The surface covered by this binder is a helical, strongly acidic patch, with a few aromatic side chains at one edge and an occasional lysine. It belongs to a TRCF domain-containing protein from unclassified Lachnospiraceae, and the binder is a nanobody, a single antibody domain that reaches its target mainly through three loops, the CDRs. No molecule described here was made or tested; the structures and the binding effects alike are computed predictions.

Target sequence: MRDLEIRGAGNLLGQAQSGHMEAVGYDLYCKMLNEAVLRLKGELKDEDEFDTTLDLDINAFIPSTYVYNEYQKLELYKRISSIESKDEMEDMTDELIDRFGEMPKAVYNLLYVAYLKSLAHHAYMTDVKQKGEKVSFEMKPDAAVDVEKIPVVLEEYKRELSFQAGKNPTFVLDLSKTKKVKQLEKIEHCVNLLNSLIIR
Starting binder sequence: EVQLVESGGGLVQTGDSLRLSCAASGSAFRGNSMAWFRQAPGKQRELVARVNSEGGTKYADFAKVRFTISRDTAKQTVYLQMSSLRPEDTAVYYCAVIRGPQYYWGQGTQVTVSS

Structure prediction before any mutation:
């Protein structure tokens, strides 16, 4: 288990100068903050008693050139990690444009990742992991999946989506034929489509 | 391939009303939120109002009482009804279509409110 340490938030954020190292640190920070917020609110219900992990191969962070103040940056990470809807993502985007101007790509990615995590959680996914050009969507073992709809969903994606039966049902999306700029939208569409398999 | 055409701007007097229109072309209108922003010289663009595909609205504080956003799905058009206009409302008004966190902007229409 990786030990997540925030040692003086200002020092951690100020020391994250390389793009890749900065992105990794902020991703872990967002996960830890979101879990702490849910525990403090006491809002973790039975259907919400699982965690969803997103591990995508993208840079998602707030650059110091966009938000200089480290306290403001921390506040923004906290608020972004709580995004649960399209409206909330749009609210945050409107605010960022108003306060700081046009968003860099890393901020755009951060907002999208926060939203995708909420969508994946609603679809009973425990893990969304990218490895190379493939993204796996692993579902809870006890998720109520409509097995009769699985062939229909797979046919919509033709040969780009596959299903792996087992203890944890897993769908695998192949992004090799998808342009980089379109990949997040395709992941979102896939999560929404897989959500349609859930019996409510 | 998103194309947005704003219209309805112009020079008006304090207290006047004005209606802005934004026609969307291409495939972008259905299912997406639409917004109006404004930008005065030397300032960042700021939200005026947003309407989502289900009709839910959001207004900036300065717009809540005086401005109304609406959409006409059949005409693929979003409107901004502005009333009780003030000199501080002088700006270029931009229509936007919103897909995820990505905003697509129109060319803008000038609104000038004289004393």
């Amino acid at each position: 288990m990786r030990d997540l340490e925030i040692r003086g938030a200002g020092n951690l954020l100020g020391q994250a100068q390389s793009g890749h190292m900065e992105a990794v640190g902020y991703d872990l920070y967002c996960k830890m903050l979101n879990e702490a917020v849910l525990r403090l609110k006491g809002e973790l219900k039975d259907e919400d008693e699982f965690d969803t992990t997103l591990d995508l191969d993208i840079n998602a962070f707030i650059p110091s050139t966009y938000v200089y103040n480290e306290y403001q940056k921390l506040e923004l990470y906290k608020r972004i990690s709580s995004i649960e809807s399209k409206d909330e993502m749009e609210d945050m985007t409107d605010e960022l444009i108003d306060r700081f101007g046009e968003m860099p790509k890393a901020v755009y990615n951060l907002l999208y990742v926060a939203y995708l995590k909420s969508l994946a959680h609603h679809a009973y996914m425990t893990d969304v992991k990218q490895k190379g050009e493939k993204v796996s969507f692993e579902m809870k073992p006890d998720a109520a999946v409509d097995v009769e709809k699985i062939p229909v969903v797979l046919e919509e994606y033709k040969r780009e989506l596959s299903f792996q039966a087992g203890k944890n049902p897993t769908f695998v999306l192949d992004l090799s034929k998808t342009k980089k700029v379109k990949q997040l939208e395709k992941i979102e569409h896939c999560v929404n489509l897989l959500n349609s398999l859930i019996i409510r | 391939e998103v194309q947005l055409v704003e219209s309805g701007g112009g020079l008006v007097q304090t207290g006047d009303s004005l209606r802005l229109s934004c026609a969307a072309s291409g495939s972008a209108f259905r299912g997406n939120s639409m917004a109006w922003f404004r930008q005065a010289p030397g300032k960042q663009r700021e939200l005026v109002a947003r309407v989502n595909s289900e009709g839910g609205t959001k207004y900036a504080d300065f717009a809540k009482v005086r401005f109304t956003i609406s959409r006409d799905t059949a005409k693929q058009t979003v409107y901004l009804q502005m009333s009780s206009l003030r000199p501080e409302d002088t700006a270029v008004y931009y229509c936007a279509v919103i897909r995820g966190p990505q905003y697509y902007w129109g060319q803008g229409t000038q609104v000038t409110v004289s004393s």

Numbering runs straight along each chain and follows no antibody scheme. On the target, E90, D91, D94 and D98 supplied much of the negative charge, while Y108 and Y112 formed the aromatic edge. In the starting model, the binder's R50, in CDR2, made salt bridges with E90, D91 and D94, and its S33, in CDR1, hydrogen-bonded to E90. CDR3 filled the rest of the site. At each step, substitutions were made in the best design so far, called the template.

The first step combined two CDR3 substitutions, I to Y at position 98 and G to K at position 100. I98 had packed on the target's E90, and G100 had only grazed M89. The predicted binding verdict was favorable, by a plain margin, and the pair became the new template. Y98 now packed on M89, E90 and T93 and hydrogen-bonded to T93, while K100 packed on M89 and Y112 and formed a salt bridge with E188, despite lying near the like-charged K86. A positive side chain probably suited this acidic surface, but the two substitutions were not separated, so neither can claim the gain.

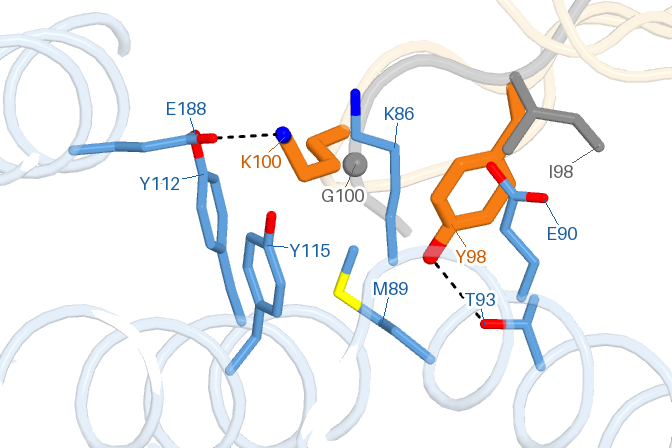
I to Y at position 98 and G to K at position 100, with the old side chains in gray, the new ones in orange and target residues including M89, E90, T93, Y112 and E188 in blue. Here and below, any dashes link polar atoms that lie close in one sampled model; the description keeps to bonds found in a majority of the models.

Next came Y to D at position 103, near the end of CDR3. Y103 had packed on the target's T93, D94 and I97 and hydrogen-bonded to D94. The variant was predicted to be a looser binder than the template, which was therefore kept. D103 made only slight contact with T93, M103 and Y108 of the target, although Y98 shifted to pack on and hydrogen-bond to D94. The likely problem was a negative charge added beside an already negative surface.

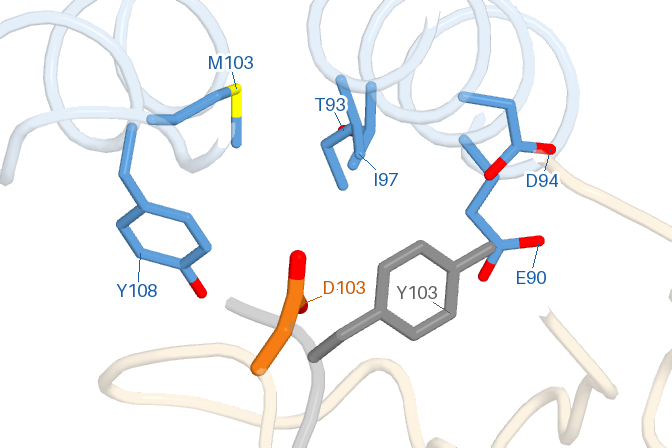
Y to D at position 103, shown with target residues E90, T93, D94, I97, M103 and Y108.

The same tyrosine was then replaced differently: Y to N at position 103, with the same contacts to T93, D94 and I97 at stake. The consequence was strengthened predicted binding, a plain gain, and N103 was carried forward. N103 packed on the target's Y108, and Y98 moved from T93 to D94, much as it had with D103. Asparagine is close to aspartate in size but uncharged, which may explain why it did better than aspartate. The contacts do not show why it also surpassed tyrosine.

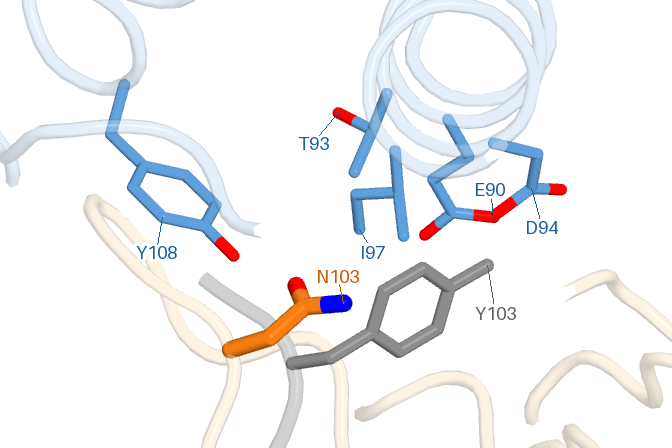
Y to N at position 103, shown with target residues E90, T93, D94, I97 and Y108.

In the following step, Y98 became F. In the template, Y98 packed on the target's E90 and D94 and hydrogen-bonded to D94. This variant was annotated as strongly affinity-lowering, again a prediction, and the template stood. The model could no longer settle the binder on the target with confidence, so there are no new contacts to interpret. Phenylalanine keeps the ring but lacks the hydroxyl, so the lost hydrogen bond is the probable reason.

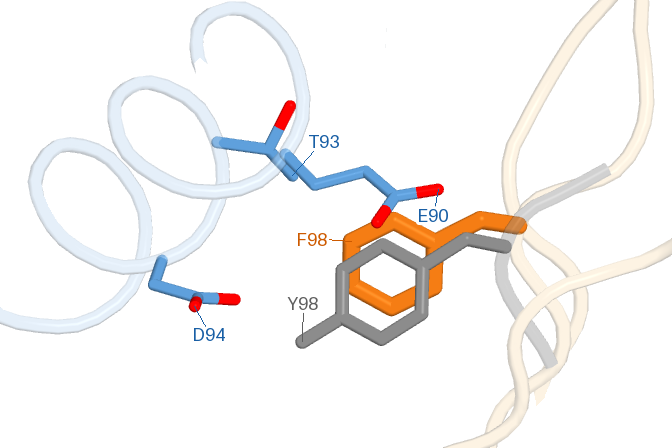
Y to F at position 98, shown with target residues E90, T93 and D94.

Two loops were changed together in the next step: R to F at position 50 in CDR2 and P to G at position 101 in CDR3. R50 held its salt bridges with E90, D91 and D94, whereas P101 only brushed Y108, N109, Y112 and V181 of the target. The predicted verdict was unfavorable by a wide margin, and neither substitution was kept. No reliable placement emerged. Phenylalanine cannot replace arginine's charge, which may have mattered most, but the pairing leaves the blame unassigned.

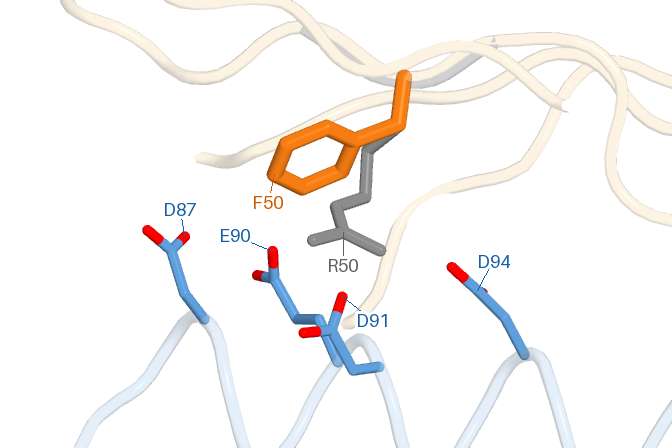
R to F at position 50, with the variant laid onto the earlier design's pose beside target residues D87, E90, D91 and D94.

Another double followed, Y to F at position 98 with Q to R at position 102. Y98 had its contacts with E90 and D94, and Q102 packed on the target's Y108. The result was predicted to be a much looser binder than the template, and both changes were dropped. The model gave no dependable arrangement at the interface. Loss of the tyrosine hydroxyl fits the earlier result at position 98; what R102 contributed cannot be told.

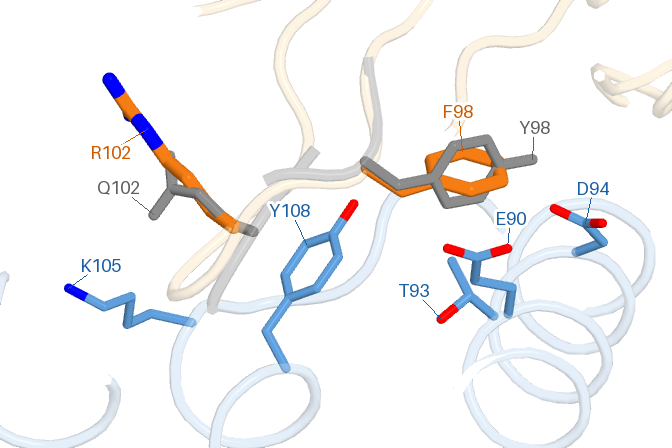
Y to F at position 98 and Q to R at position 102, with the variant laid onto the earlier design's pose near target residues E90, T93, D94, K105 and Y108.

Y to T at position 98 tested a side chain that has a hydroxyl but no ring, against the same contacts with E90 and D94. Binding was predicted to weaken greatly, and Y98 stayed. Once more the binder's position became uncertain. Threonine is much smaller than tyrosine, so its hydroxyl probably could not make up for the missing aromatic surface.

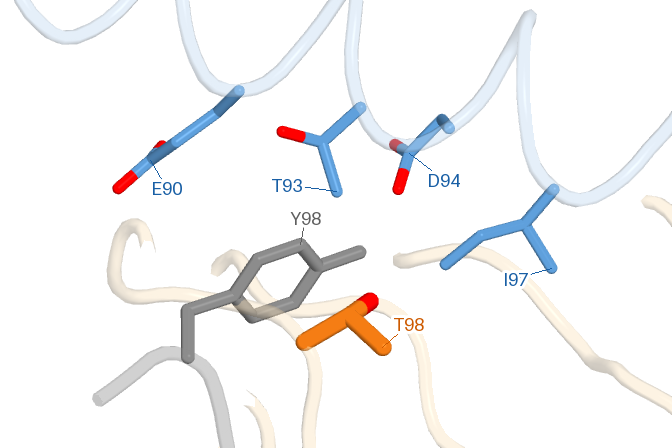
Y to T at position 98, shown with target residues E90, T93, D94 and I97.

Y to L at position 98 offered a greasy side chain with neither ring nor hydroxyl. The tyrosine it replaced still packed on E90 and D94 and hydrogen-bonded to D94. The variant was annotated as affinity-lowering, with a large predicted loss, and the template was unchanged. No trustworthy pose was found. Leucine cannot form the side-chain hydrogen bond, a likely handicap beside acidic residues.

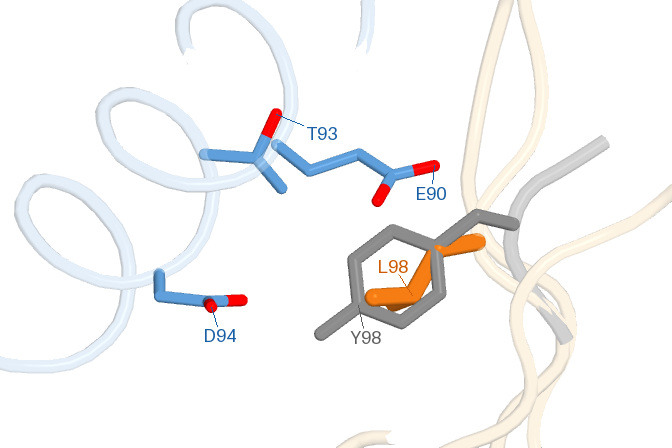
Y to L at position 98, with the variant laid onto the earlier design's pose beside target residues E90, T93 and D94.

The next substitution was P to I at position 101, where proline had made only light contact with Y108, N109, Y112 and V181 of the target. The predicted verdict was favorable, a plain improvement, and I101 joined the template. It packed on Y112 and E185, and its backbone hydrogen-bonded to the target's K105. Nearby, R99 of the binder gained a salt bridge with E185, and K100 packed on K86. Isoleucine's larger hydrophobic side chain probably filled this edge better than proline.

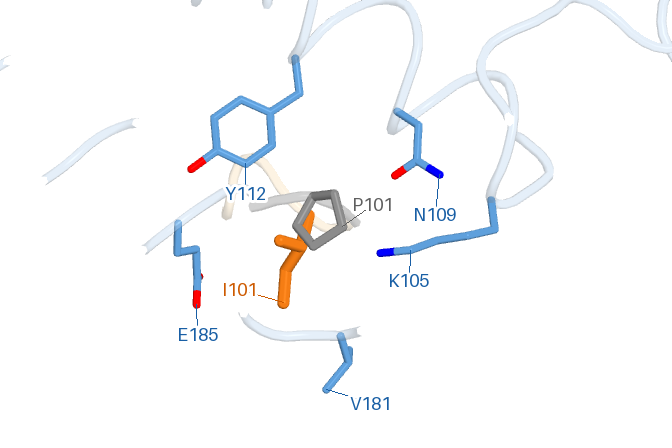
P to I at position 101, shown with target residues K105, N109, Y112, V181 and E185.

With that template, R to N at position 50 was paired with I to F at position 101. R50 still bridged E90, D91 and D94, and I101 had the contacts just described. The double variant was predicted to be a far looser binder, and neither change was retained. The complex lost its well-defined pose. Asparagine is polar but uncharged, so losing the salt bridges is a plausible cause; the effect of F101 remains unresolved.

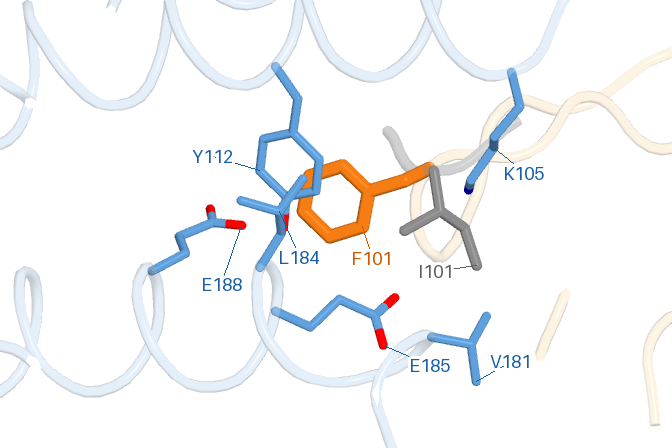
I to F at position 101, with the variant laid onto the earlier design's pose near target residues K105, Y112, V181, L184, E185 and E188.

Y to F at position 98 was then examined in the template that now carried I101. Y98 had the same packing on E90 and D94 and the same hydrogen bond to D94. The consequence was greatly weakened predicted binding, so tyrosine remained. The modelled interface could not be placed confidently. The new neighbor did not remove the apparent need for the hydroxyl.

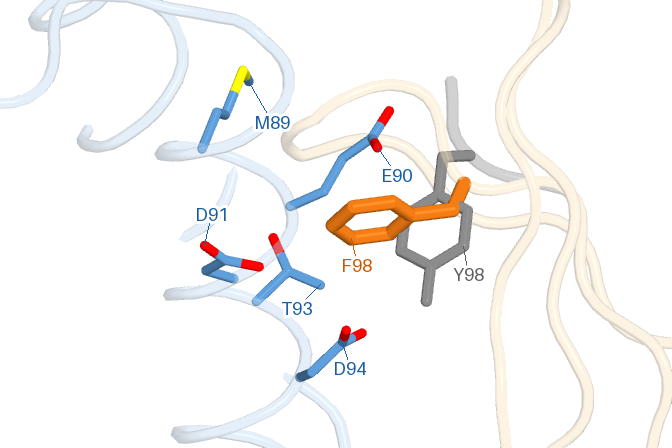
Y to F at position 98, with the variant laid onto the earlier design's pose beside target residues M89, E90, D91, T93 and D94.

R to Y at position 50 was made alone, replacing the arginine that packed on E90 and bridged E90, D91 and D94. It was annotated as strongly affinity-lowering by prediction, and R50 was kept. The binder no longer had a secure modelled position. Because nothing else changed, this step ties the loss to position 50: tyrosine can hydrogen-bond, but it does not carry arginine's positive charge.

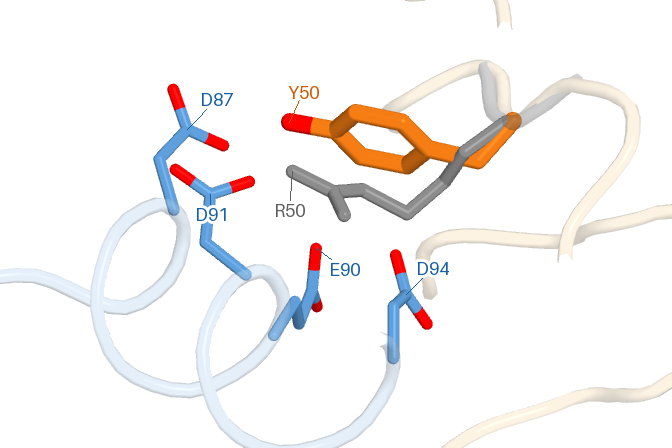
R to Y at position 50, with the variant laid onto the earlier design's pose near target residues D87, E90, D91 and D94.

The next pair was S to H at position 33 in CDR1 and Y to F at position 98. S33 hydrogen-bonded to the target's E90, close to where Y98 packed. The predicted verdict was heavily unfavorable, and the template was left alone. No confident contacts could be assigned. The missing hydroxyl at position 98 would be enough to account for the loss, so this double says little about H33.

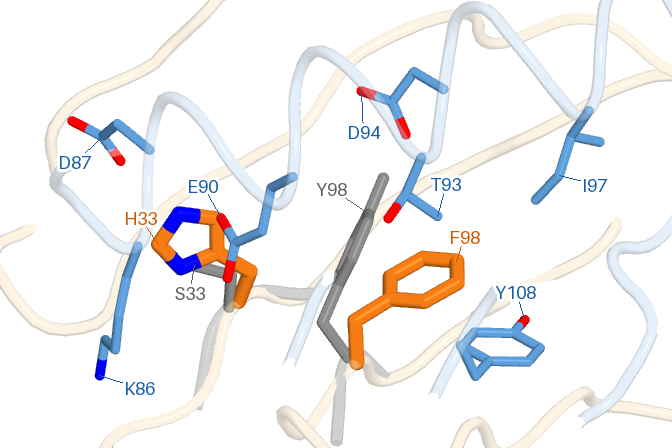
S to H at position 33 and Y to F at position 98, with the variant laid onto the earlier design's pose near target residues including D87, E90, T93 and D94.

S to N at position 33 was tried by itself, with the hydrogen bond to E90 in question. The resulting binder was predicted to be much looser than the template, and S33 was retained. The model offered no firm pose. Asparagine is also polar, so polarity alone was not sufficient; its greater size may have been the difficulty, though no contacts confirm this.

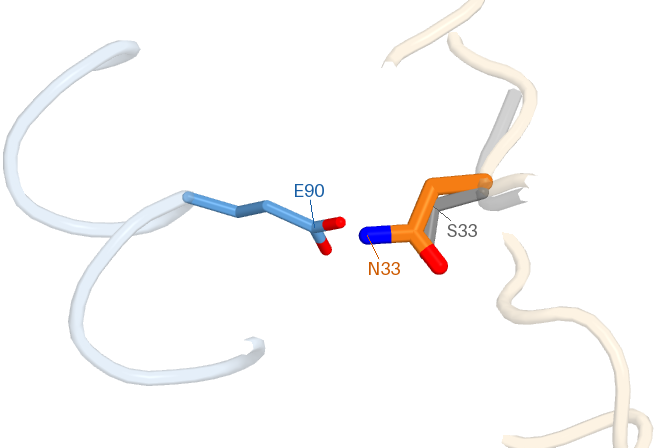
S to N at position 33, with the variant laid onto the earlier design's pose beside target residue E90.

A further CDR3 double joined R to K at position 99 with N to Y at position 103. R99 had its salt bridge with E185, while N103 packed on Y108 and hydrogen-bonded to it through its backbone. Binding was predicted to weaken greatly, and both template residues stayed. Here the contacts could be read: Y103 packed on T93, D94 and I97 and hydrogen-bonded to D94, but K99 had no steady contact with the target, and Y98 shifted from D94 to T93. Losing the salt bridge with E185 may have contributed, though lysine is also positive and the two changes were not separated.

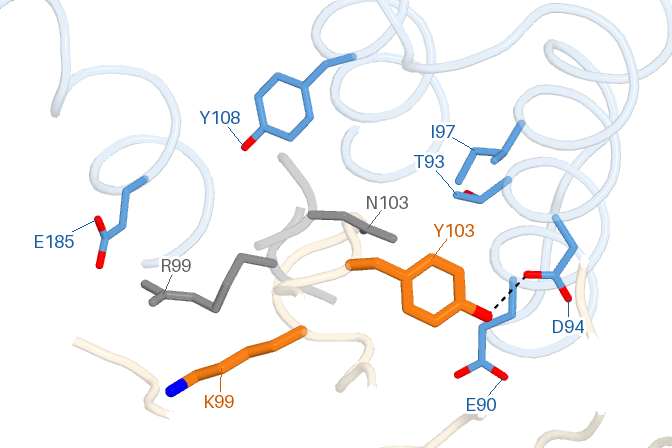
R to K at position 99 and N to Y at position 103, shown with target residues E90, T93, D94, I97, Y108 and E185.

The next step combined Y to E at position 98 with R to Y at position 99. It put at risk the contacts of Y98 with E90 and D94 and the salt bridge of R99 with E185. The pair was annotated as affinity-lowering, with a large predicted drop, and was not carried forward. The pose was no longer reliable. Placing a negative glutamate near E90 and D94 while removing a positive arginine probably worked against the acidic surface, but the shares cannot be divided.

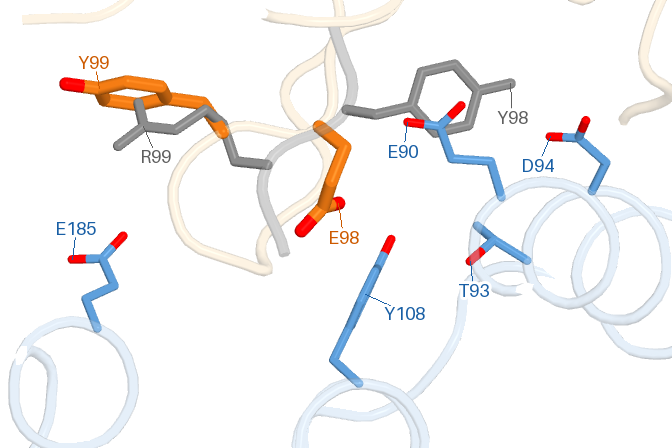
Y to E at position 98 and R to Y at position 99, with the variant laid onto the earlier design's pose near target residues E90, T93, D94, Y108 and E185.

The best design overall was therefore the template from the P to I step at position 101. It differed from the start by Y98, K100, I101 and N103, and was predicted to bind far better.

Final binder sequence: EVQLVESGGGLVQTGDSLRLSCAASGSAFRGNSMAWFRQAPGKQRELVARVNSEGGTKYADFAKVRFTISRDTAKQTVYLQMSSLRPEDTAVYYCAVYRKIQNYWGQGTQVTVSS

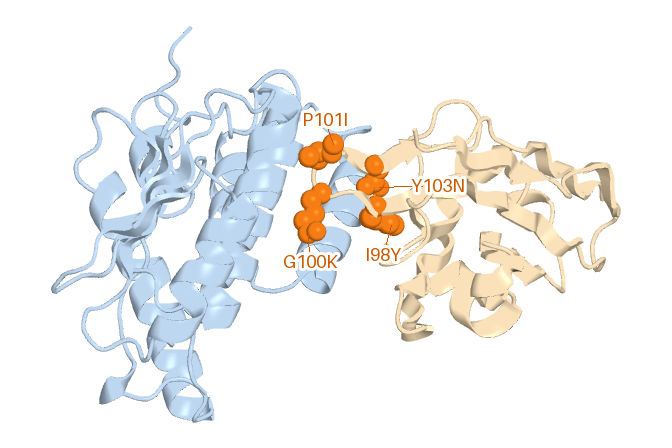
The whole final complex, with the target in pale blue, the binder in pale orange and the side chains that differ from the start as orange spheres.

What this target seems to want, according to the predictions, is a binder that answers its acidic helices with positive charge and well-placed polar groups. Position 50 favored arginine, facing E90, D91 and D94; the uncharged tyrosine failed alone, and phenylalanine and asparagine failed in pairs. Position 98 favored tyrosine in the later templates, where both ring and hydroxyl appeared to matter: phenylalanine, threonine and leucine each failed alone. Position 33 favored a small polar serine near E90, and asparagine was not an adequate substitute. Position 101 favored isoleucine over proline against Y112 and E185, while glycine and phenylalanine were seen only in failed pairs. At position 103, asparagine was preferred to tyrosine and aspartate, for reasons only partly clear. Lysine at position 100, opposite E188, and arginine at position 99, opposite E185, look useful, but neither was tested in isolation. The main things to avoid are added negative charge near E90 and D94 and the loss of R50's positive charge.